# Designing an antibody against a Macrococcus toxin

The antibody in this exercise covers a patch of a Macrococcus toxin made of a helix end, neighbouring strands and their adjoining loops. The surface mixes aromatic, polar and positively charged side chains.

Target sequence, possibly a single domain of the toxin: MPYGLSGLYLGNPNVILIKKKLPYKKSVEVLSEEIGHYFTSAGDITDYKKNAKQEAQARRKGYELIVNFDSLIEAWKFGIHNLYGMAEYFEVSQDFIMKSIDHLKQKYGLVVMHNNYRILLDPLNITQFHEVY

Starting antibody variable domains: VH: EVQLQESGPSLVKPSQTLSLTCSVTGDSITSGYWSWIRKFPGNKLEYMGYIFSDGFTYYHPSLKSRISITRDTSKNQHYLQLSSVTTEDTATYYCANQDFDYWGEGTLVTVSA VL: DIVLTQSPATLSVTPGDSVSLSCRASQSVNRFLHWYQQKSHESPRLLIKYASQLASGIPSRFSGSGSGTDFTLSINSVETEDFGMYFCQQLDLLPYTFGGGTKLEIK

Computed backbone of the complex, before any changes:
């Protein structure tokens, strides 16, 4: 199941509102940002400095809800090796993909080993290596 | 558009090292990964291993003690070495790209005394 | 290692016949299965990728189906250029493995 509204449950009676007529890709991006806010918001949002910082943290969290190592590996295994294909697969804009990759680079570095995969993040490249039992 | 071509000796004696070159045009070997596959008499195909864009390699466990895959990025070539060959290594050897949509023509290597 | 079993080993047909070739995996490979054609003295030609996607430049008379452990390659109205060997390959787990092949020959 792709990362869409039907595949995500927050486990708390918080309500996420989406503009009724948004294009689908934009709705996915808006939802991921609001879920990011749920996980990162902790205080008084009326403080302008806190709000700007909270927005940045929420945006970075939203990237990982859609574009993470597990979902990148899945896309890569299906032969999706370019930005256009990634945008179509994840159902988000190409800009969202690029920013998501940049976020992962900043957080984890240029080479990541995850679930028996070797992941290069600049430029993005993924391969399976021998599984260790 | 992408083309791969295997080259190397067609006859190798037992206990020697089989050495093959895959020359790639139309794509860079620093993108994706690049595989070696062999086809035995009797139509059995075996995946031998790959070299990844950063030089990391994977080798089939049954070959791991005898196989080496290397590359020269300036020549856009990658290489297979298989040491201590026996007649059981007689096969047609192919290189292929990561998506397996481009294969070389294949080169028959016969291991015979 | 994941074993791929192809059947039948040989299939004799007349041009115009429609045929189905089977590939069965010893464990689930999800949809990570490719089909190849290989004619005498040629390299393998990718026909179907990820169980059901037609590869670039492949005629629409070829199609693939299945997931998990049971996969089928179908050729609707076999043409004379279709005779040769057909292989499946799983790409779910290393080492990647190939089936033993099905020979499609003229009756």
């Amino acid at each position: 199941m792709p990362y869409g509204l039907s595949g995500l449950y927050l486990g708390n009676p918080n309500v996420i509102l989406i503009k009724k007529k948004l294009p689908y890709k934009k709705s996915v991006e808006v939802l991921s940002e609001e879920i990011g806010h749920y996980f990162t918001s902790a205080g008084d949002i009326t403080d302008y400095k806190k709000n700007a910082k909270q927005e940045a943290q929420a945006r970075r969290k939203g990237y990982e809800l859609i574009v993470n190592f597990d979902s990148l590996i899945e896309a890569w295994k299906f032969g999706i090796h370019n930005l256009y294909g990634m945008a179509e697969y994840f159902e988000v804009s190409q800009d969202f993909i690029m920013k998501s990759i940049d976020h992962l680079k900043q957080k984890y570095g240029l080479v990541v080993m995850h679930n028996n995969y070797r992941i290069l993040l600049d430029p993005l490249n993924i391969t399976q290596f021998h599984e260790v039992y | 558009e992408v083309q791969l071509q295997e080259s190397g000796p067609s006859l190798v004696k037992p206990s020697q090292t089989l050495s093959l070159t895959c020359s790639v045009t139309g794509d860079s070997i620093t993108s994706g990964y690049w595989s070696w596959i062999r086809k035995f008499p009797g139509n059995k195909l075996e995946y031998m291993g790959y070299i990844f864009s950063d030089g990391f390699t994977y080798y089939h466990p049954s070959l791991k003690s005898r196989i080496s895959i290397t590359r020269d990025t300036s020549k856009n070539q990658h290489y297979l070495q298989l040491s201590s060959v026996t007649t059981e290594d007689t096969a047609t050897y192919y290189c292929a790209n990561q998506d397996f949509d481009y294969w070389g023509e294949g080169t028959l290597v016969t291991v015979s005394a | 290692d994941i074993v791929l079993t192809q059947s039948p080993a040989t299939l004799s047909v007349t041009p115009g016949d429609s045929v189905s070739l089977s590939c069965r995996a010893s464990q689930s490979v999800n949809r990570f299965l490719h089909w190849y054609q290989q004619k005498s003295h040629e390299s393998p030609r990718l026909l179907i990728k990820y169980a059901s996607q037609l590869a670039s430049g492949i005629p629409s008379r070829f199609s693939g189906s299945g997931s998990g452990t049971d996969f089928t390659l179908s050729i609707n109205s076999v043409e004379t250029e279709d005779f040769g060997m057909y292989f499946c390959q799983q790409l779910d787990l290393l080492p990647y493995t190939f089936g033993g092949g099905t020979k499609l020959e003229i009756k």

Residues are numbered sequentially along each chain, not by an antibody scheme. Antibody residues are marked heavy-chain or light-chain, and their partners belong to the target. At the start, the heavy chain lies mainly across target R118, L120 and N125 through H130, while the light chain meets K77 through G79, Q128 and F129.

All structures, and all verdicts on binding, come from computation rather than measurement. Each round makes one replacement in the incumbent, the best design so far.

## Round 1

What does heavy-chain F52->N, in CDR-H2, do?

Result: Predicted affinity decreases sharply. The phenylalanine packs against target R118, L120, N125, I126 and T127. With asparagine, the model cannot place the antibody reliably, so the new contacts are unknown. A small polar amide is probably a poor substitute for such a broad nonpolar surface.

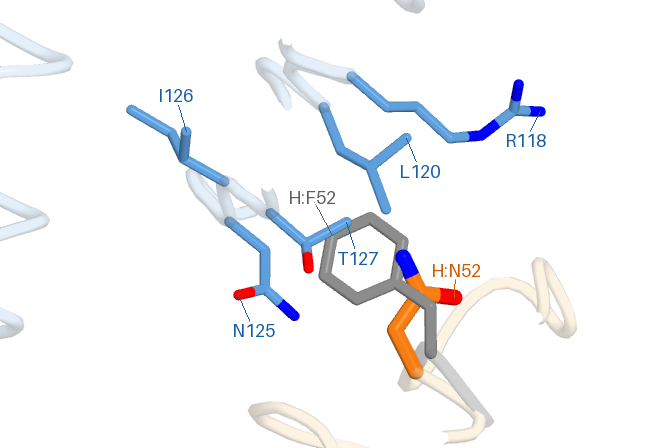
Heavy-chain F52->N, overlaid on the earlier pose near target R118, L120 and N125 to T127, with the old side chain gray, the new one orange and the target blue. Dashes in these pictures mark polar contacts in a single prediction; the discussion ignores those that don't recur across predictions.

## Round 2

How does light-chain Y50->R, in CDR-L2, fare?

Result: Predicted affinity is essentially unchanged, and the incumbent stays. Tyrosine packs along target K77, F78 and G79 and hydrogen-bonds to the backbone of K77 and G79. Arginine packs only on F78 and bonds to its backbone, which appears to be an even trade.

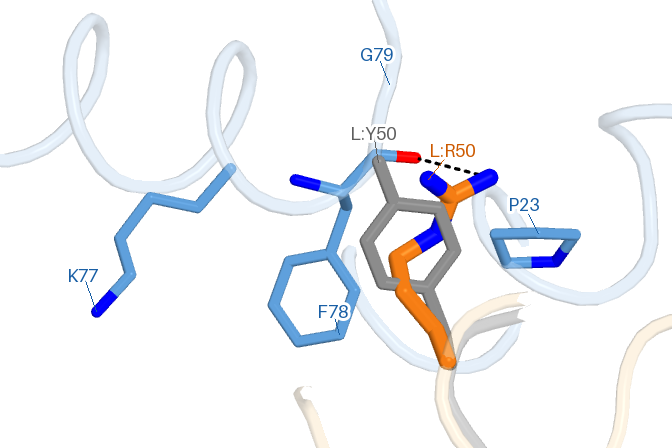
Light-chain Y50->R near target K77, F78 and G79, with the old antibody overlaid on the new pose.

## Round 3

What follows from heavy-chain Y33->Q, in CDR-H1?

Result: Predicted affinity increases greatly, and this design becomes the incumbent. Tyrosine only grazes target T127, whereas glutamine hydrogen-bonds to it. The slimmer, flexible amide probably reaches the threonine at an angle the rigid ring cannot. The gain comes despite the loss of a hydrogen bond between heavy-chain D99 and target H81.

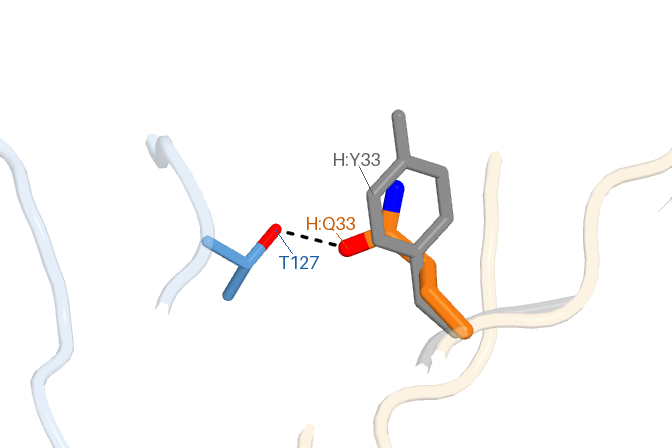
Heavy-chain Y33->Q beside target T127.

## Round 4

What is the effect of heavy-chain F56->Y, in CDR-H2?

Result: The variant is less likely to bind, by the model. Both rings pack on target R118 and F129, and heavy-chain D99 even regains its bond to H81, so the contacts do not explain the decline. One possibility is that the added hydroxyl gives up water without finding a target partner.

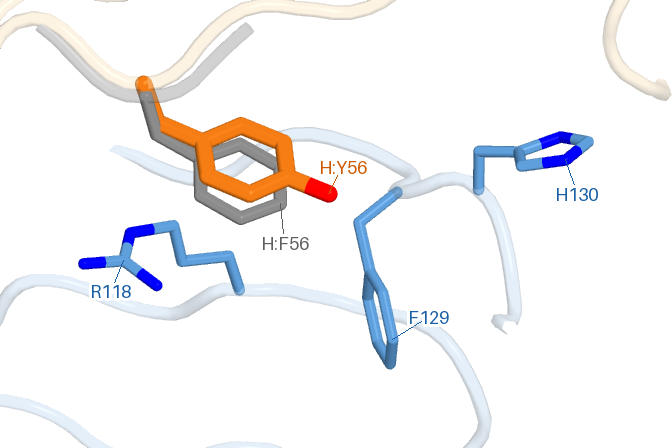
Heavy-chain F56->Y with target R118, F129 and H130.

## Round 5

What happens with heavy-chain F52->I?

Result: There is a large decrease in predicted affinity. Of the phenylalanine's packing partners, isoleucine keeps only target N125. Hydrogen bonds also disappear from heavy-chain G32 to N125, heavy-chain Q33 to T127 and heavy-chain Y50 to the Q128 backbone, although the D99 bond to H81 returns. Being hydrophobic is apparently not enough: a short, branched side chain seems to seat the surrounding loops poorly.

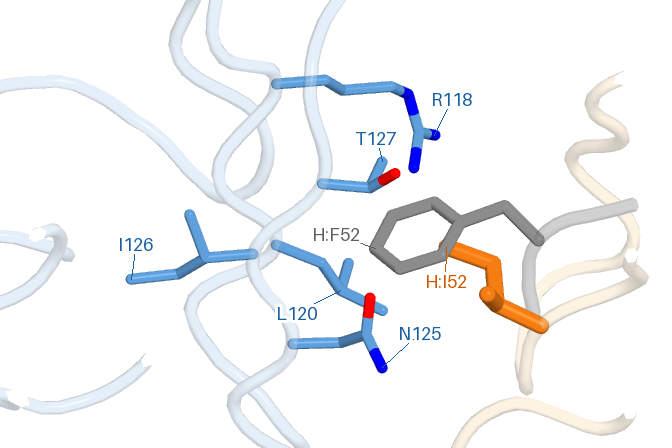
Heavy-chain F52->I with target R118, L120 and N125 to T127.

## Round 6

How does the design respond to heavy-chain Y50->G, in CDR-H2?

Result: By the model, it is far less likely to bind. This tyrosine packs on target T127 and hydrogen-bonds to both T127 and the Q128 backbone. Glycine makes no lasting contact, and the antibody shifts. New contacts form with target P123, W76 and H81, but heavy-chain G32 and Q33 lose their hydrogen bonds, and heavy-chain F52 leaves R118. The tyrosine probably helps fix the pose.

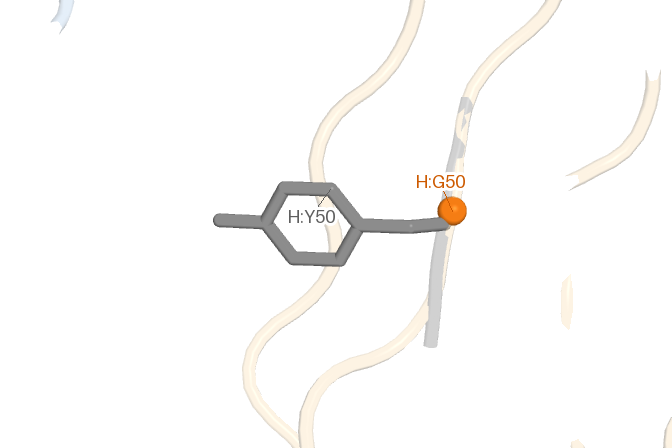
Heavy-chain Y50->G, with the old antibody overlaid on the new pose and no target residue near enough to show.

## Round 7

What does heavy-chain Y58->L, in CDR-H2, do?

Result: Predicted affinity holds about level, so the incumbent stands. Tyrosine packs on target H130, while leucine packs on F129 instead. Heavy-chain K64 also comes to rest on target Y133. One nonpolar contact seems to stand in for another, suggesting that this position does not need a ring.

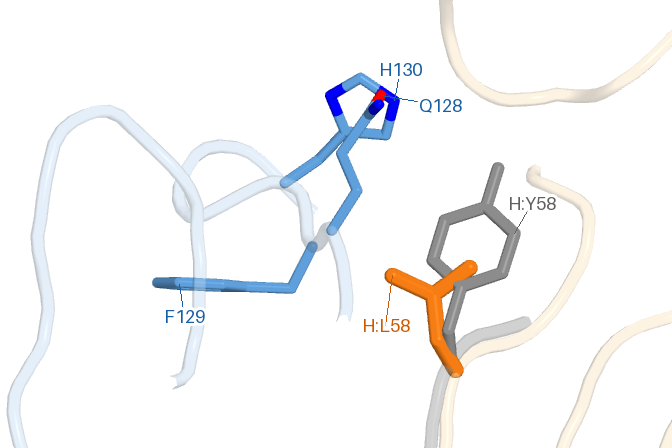
Heavy-chain Y58->L with target Q128, F129 and H130.

## Round 8

How does heavy-chain Y50->Q fare?

Result: Predicted affinity decreases steeply. Glutamine keeps a hydrogen bond to target T127 but loses both the packing on it and the bond to the Q128 backbone. Light-chain L94 also loses its packing on F129. A single polar contact apparently cannot replace the tyrosine's combination of bulk and reach.

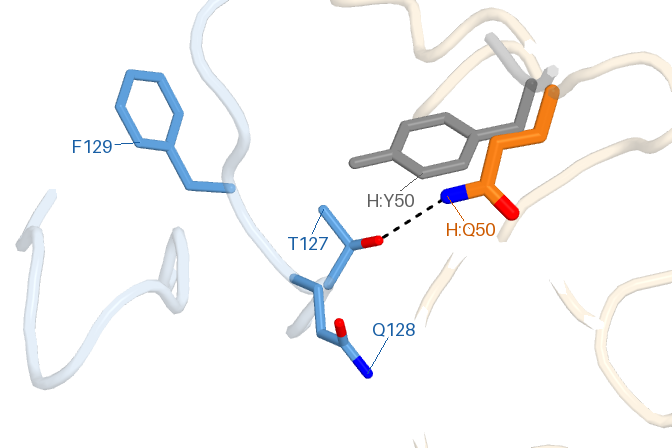
Heavy-chain Y50->Q with target T127, Q128 and F129.

## Round 9

What follows from light-chain Y50->H?

Result: The variant is more likely to bind, by the model, and takes over as the incumbent. The tyrosine was bonding to the backbone of target K77 and G79 and packing on K77 and F78. Histidine bonds to the backbone of K77 and F78 and packs on F78. Its compact polar ring may suit this helix end, since it gains the F78 bond that arginine made without giving up K77. The heavy-chain D99 bond to H81 returns too, but it also does so in losing variants.

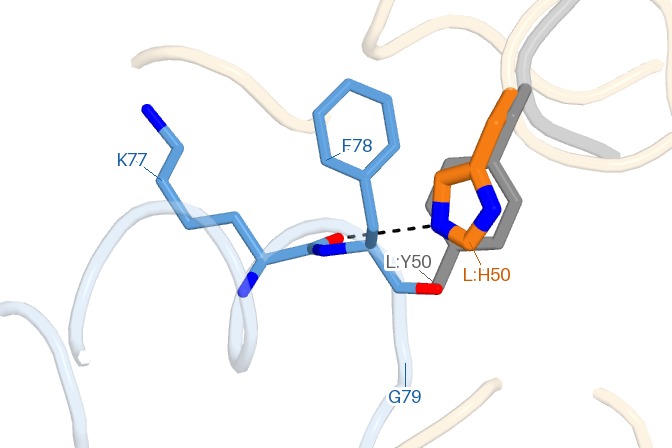
Light-chain Y50->H with target K77, F78 and G79.

## Round 10

What is the effect of heavy-chain Y58->D?

Result: Predicted affinity increases, making this the new incumbent. Where tyrosine only packs on target H130, aspartate packs on F129 and H130 and hydrogen-bonds to both the backbone and side chain of H130. That histidine also gains a bond from the heavy-chain Y59 backbone and packing from heavy-chain P61 and light-chain P95. Since leucine brought no gain, the benefit probably involves the carboxylate and not just removal of the ring.

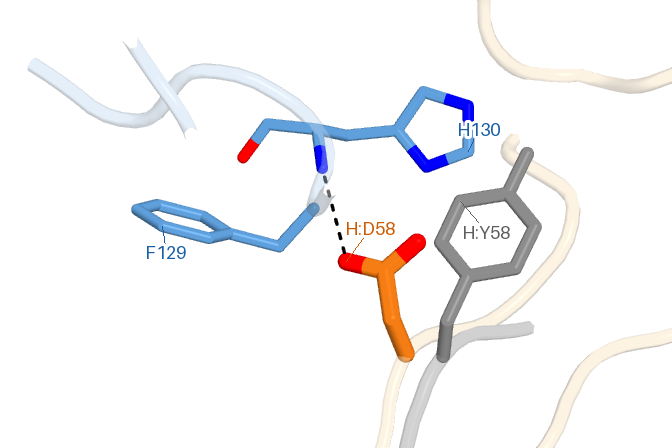
Heavy-chain Y58->D with target F129 and H130.

## Round 11

What happens with heavy-chain Y50->N?

Result: Predicted affinity decreases. Asparagine just brushes target T127 and makes neither of the tyrosine's hydrogen bonds, probably because it is too short. Heavy-chain Q33 picks up a bond to the I126 backbone, but bonds from heavy-chain Q98 to N125 and from light-chain H50 to the F78 backbone are lost.

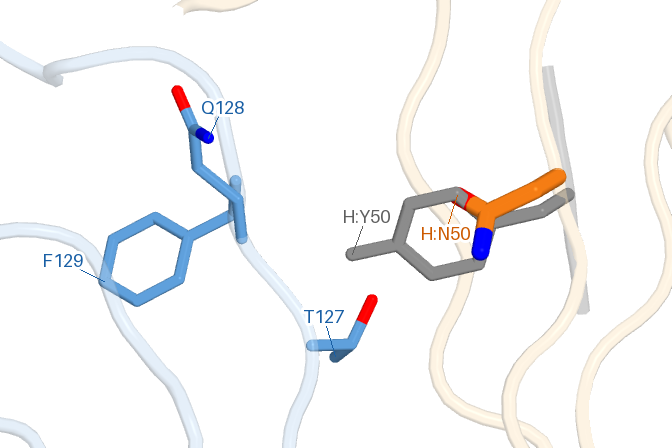
Heavy-chain Y50->N with target T127, Q128 and F129.

## Round 12

How does the design respond to heavy-chain Y50->L?

Result: The model rates it less likely to bind. Leucine makes only glancing contact with target T127 and Q128, and its side chain cannot hydrogen-bond. Nonpolar bulk alone seems insufficient here. The contacts do not make clear why leucine and asparagine cost less than glutamine did against an earlier incumbent.

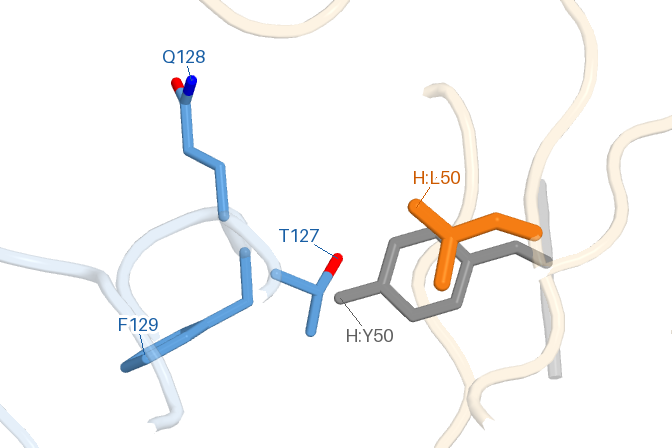
Heavy-chain Y50->L with target T127, Q128 and F129.

## Round 13

What does heavy-chain F52->M do?

Result: A decrease in predicted affinity follows. Methionine reaches the same target residues as phenylalanine: R118, L120, N125, I126 and T127. Heavy-chain Q98 loses its bond to N125 and gains packing on W76. The preserved reach may explain why the cost is smaller than with isoleucine, though a flexible chain probably packs less firmly than a flat ring.

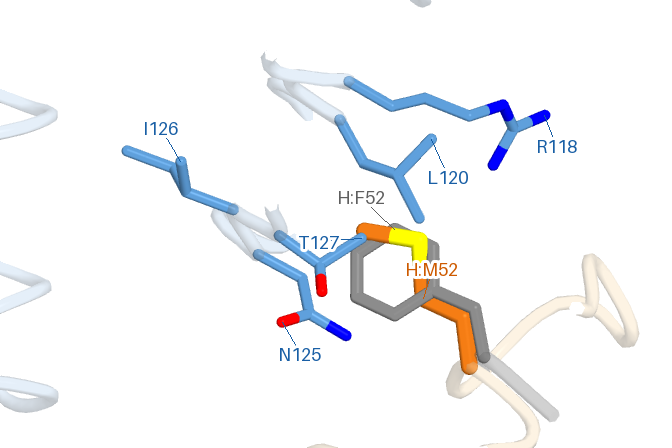
Heavy-chain F52->M with target R118, L120 and N125 to T127.

## Round 14

How does heavy-chain F52->Y fare?

Result: This variant is much less likely to bind, by the model. Tyrosine adds a hydrogen bond to target N125 but packs only on N125 and T127, leaving R118, L120 and I126. Heavy-chain G32 and S53 lose their own bonds to N125, and heavy-chain D54 comes off L120. The hydroxyl appears to pull the ring from its seat and disrupt its neighbours.

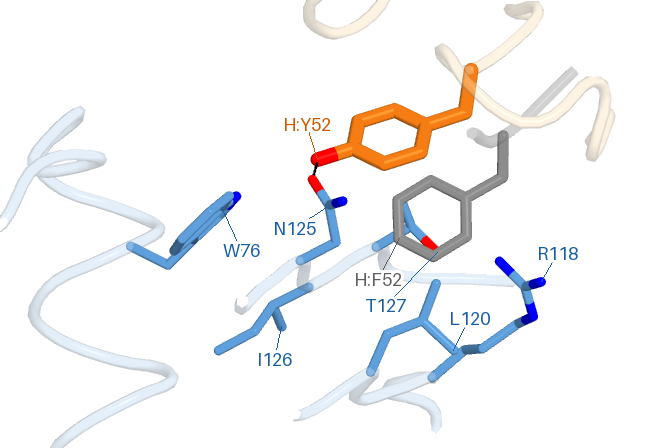
Heavy-chain F52->Y with target W76, R118, L120 and N125 to T127.

## Round 15

What follows from light-chain L94->F, in CDR-L3?

Result: Predicted affinity stays much the same, and the incumbent is kept. Both residues pack on target Q128, F129 and H130 and bond to Q128 through their own backbone. With phenylalanine, heavy-chain D58 loses its packing and side-chain bond to H130, and the heavy-chain Y59 backbone bond goes too. Either the larger ring compensates, or those particular contacts matter little.

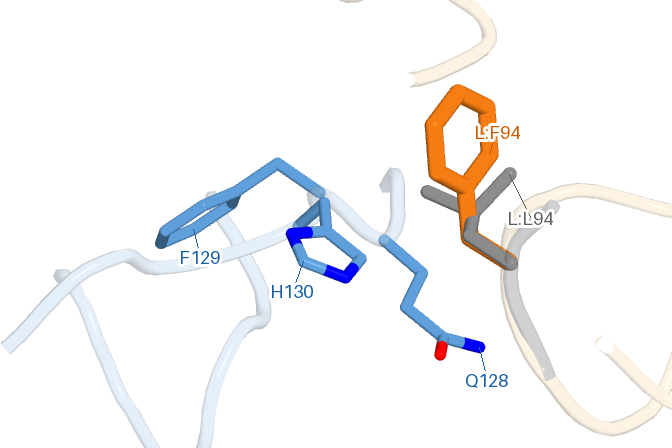
Light-chain L94->F with target Q128, F129 and H130.

## The best design

The best design carries heavy-chain Y33->Q, light-chain Y50->H and heavy-chain Y58->D. Its predicted affinity is far higher than that of the starting antibody, and its interface is modelled with confidence.

Final sequences: VH: EVQLQESGPSLVKPSQTLSLTCSVTGDSITSGQWSWIRKFPGNKLEYMGYIFSDGFTDYHPSLKSRISITRDTSKNQHYLQLSSVTTEDTATYYCANQDFDYWGEGTLVTVSA VL: DIVLTQSPATLSVTPGDSVSLSCRASQSVNRFLHWYQQKSHESPRLLIKHASQLASGIPSRFSGSGSGTDFTLSINSVETEDFGMYFCQQLDLLPYTFGGGTKLEIK

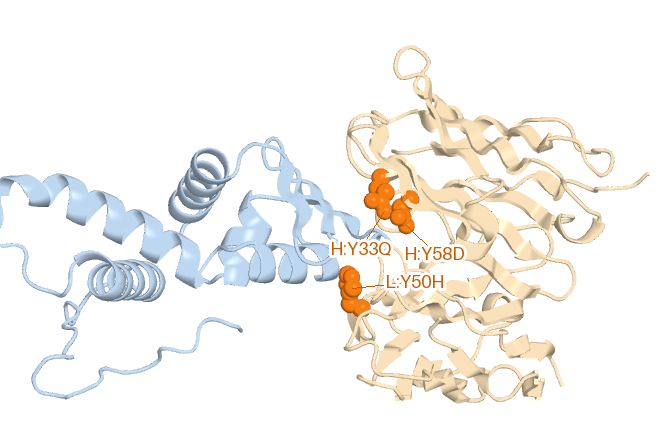
The whole final complex, with the target pale blue, the antibody pale orange and the changed side chains as orange spheres.

## What this target wants

The predictions favor two aromatic anchors on the target's strands: phenylalanine at heavy-chain 52, spanning R118, L120 and N125 to T127, and tyrosine at heavy-chain 50, packing on T127 while bonding to it and to the Q128 backbone. Every replacement tried at either position lowers predicted affinity.

Around these anchors, the model prefers polar side chains with a partner in reach: glutamine at heavy-chain 33 for T127, aspartate at heavy-chain 58 for H130, and histidine at light-chain 50 for the K77 and F78 backbone. Light-chain 94 accepts leucine or phenylalanine. Salt bridges from heavy-chain D54 to R118 and light-chain D92 to K77 are present in both the starting and final designs, but their contribution is untested.

The predictions argue against shrinking either anchor and against adding a hydroxyl to the phenylalanine at heavy-chain 52 or 56. They also caution against valuing a new hydrogen bond that costs the packing and bonds around it.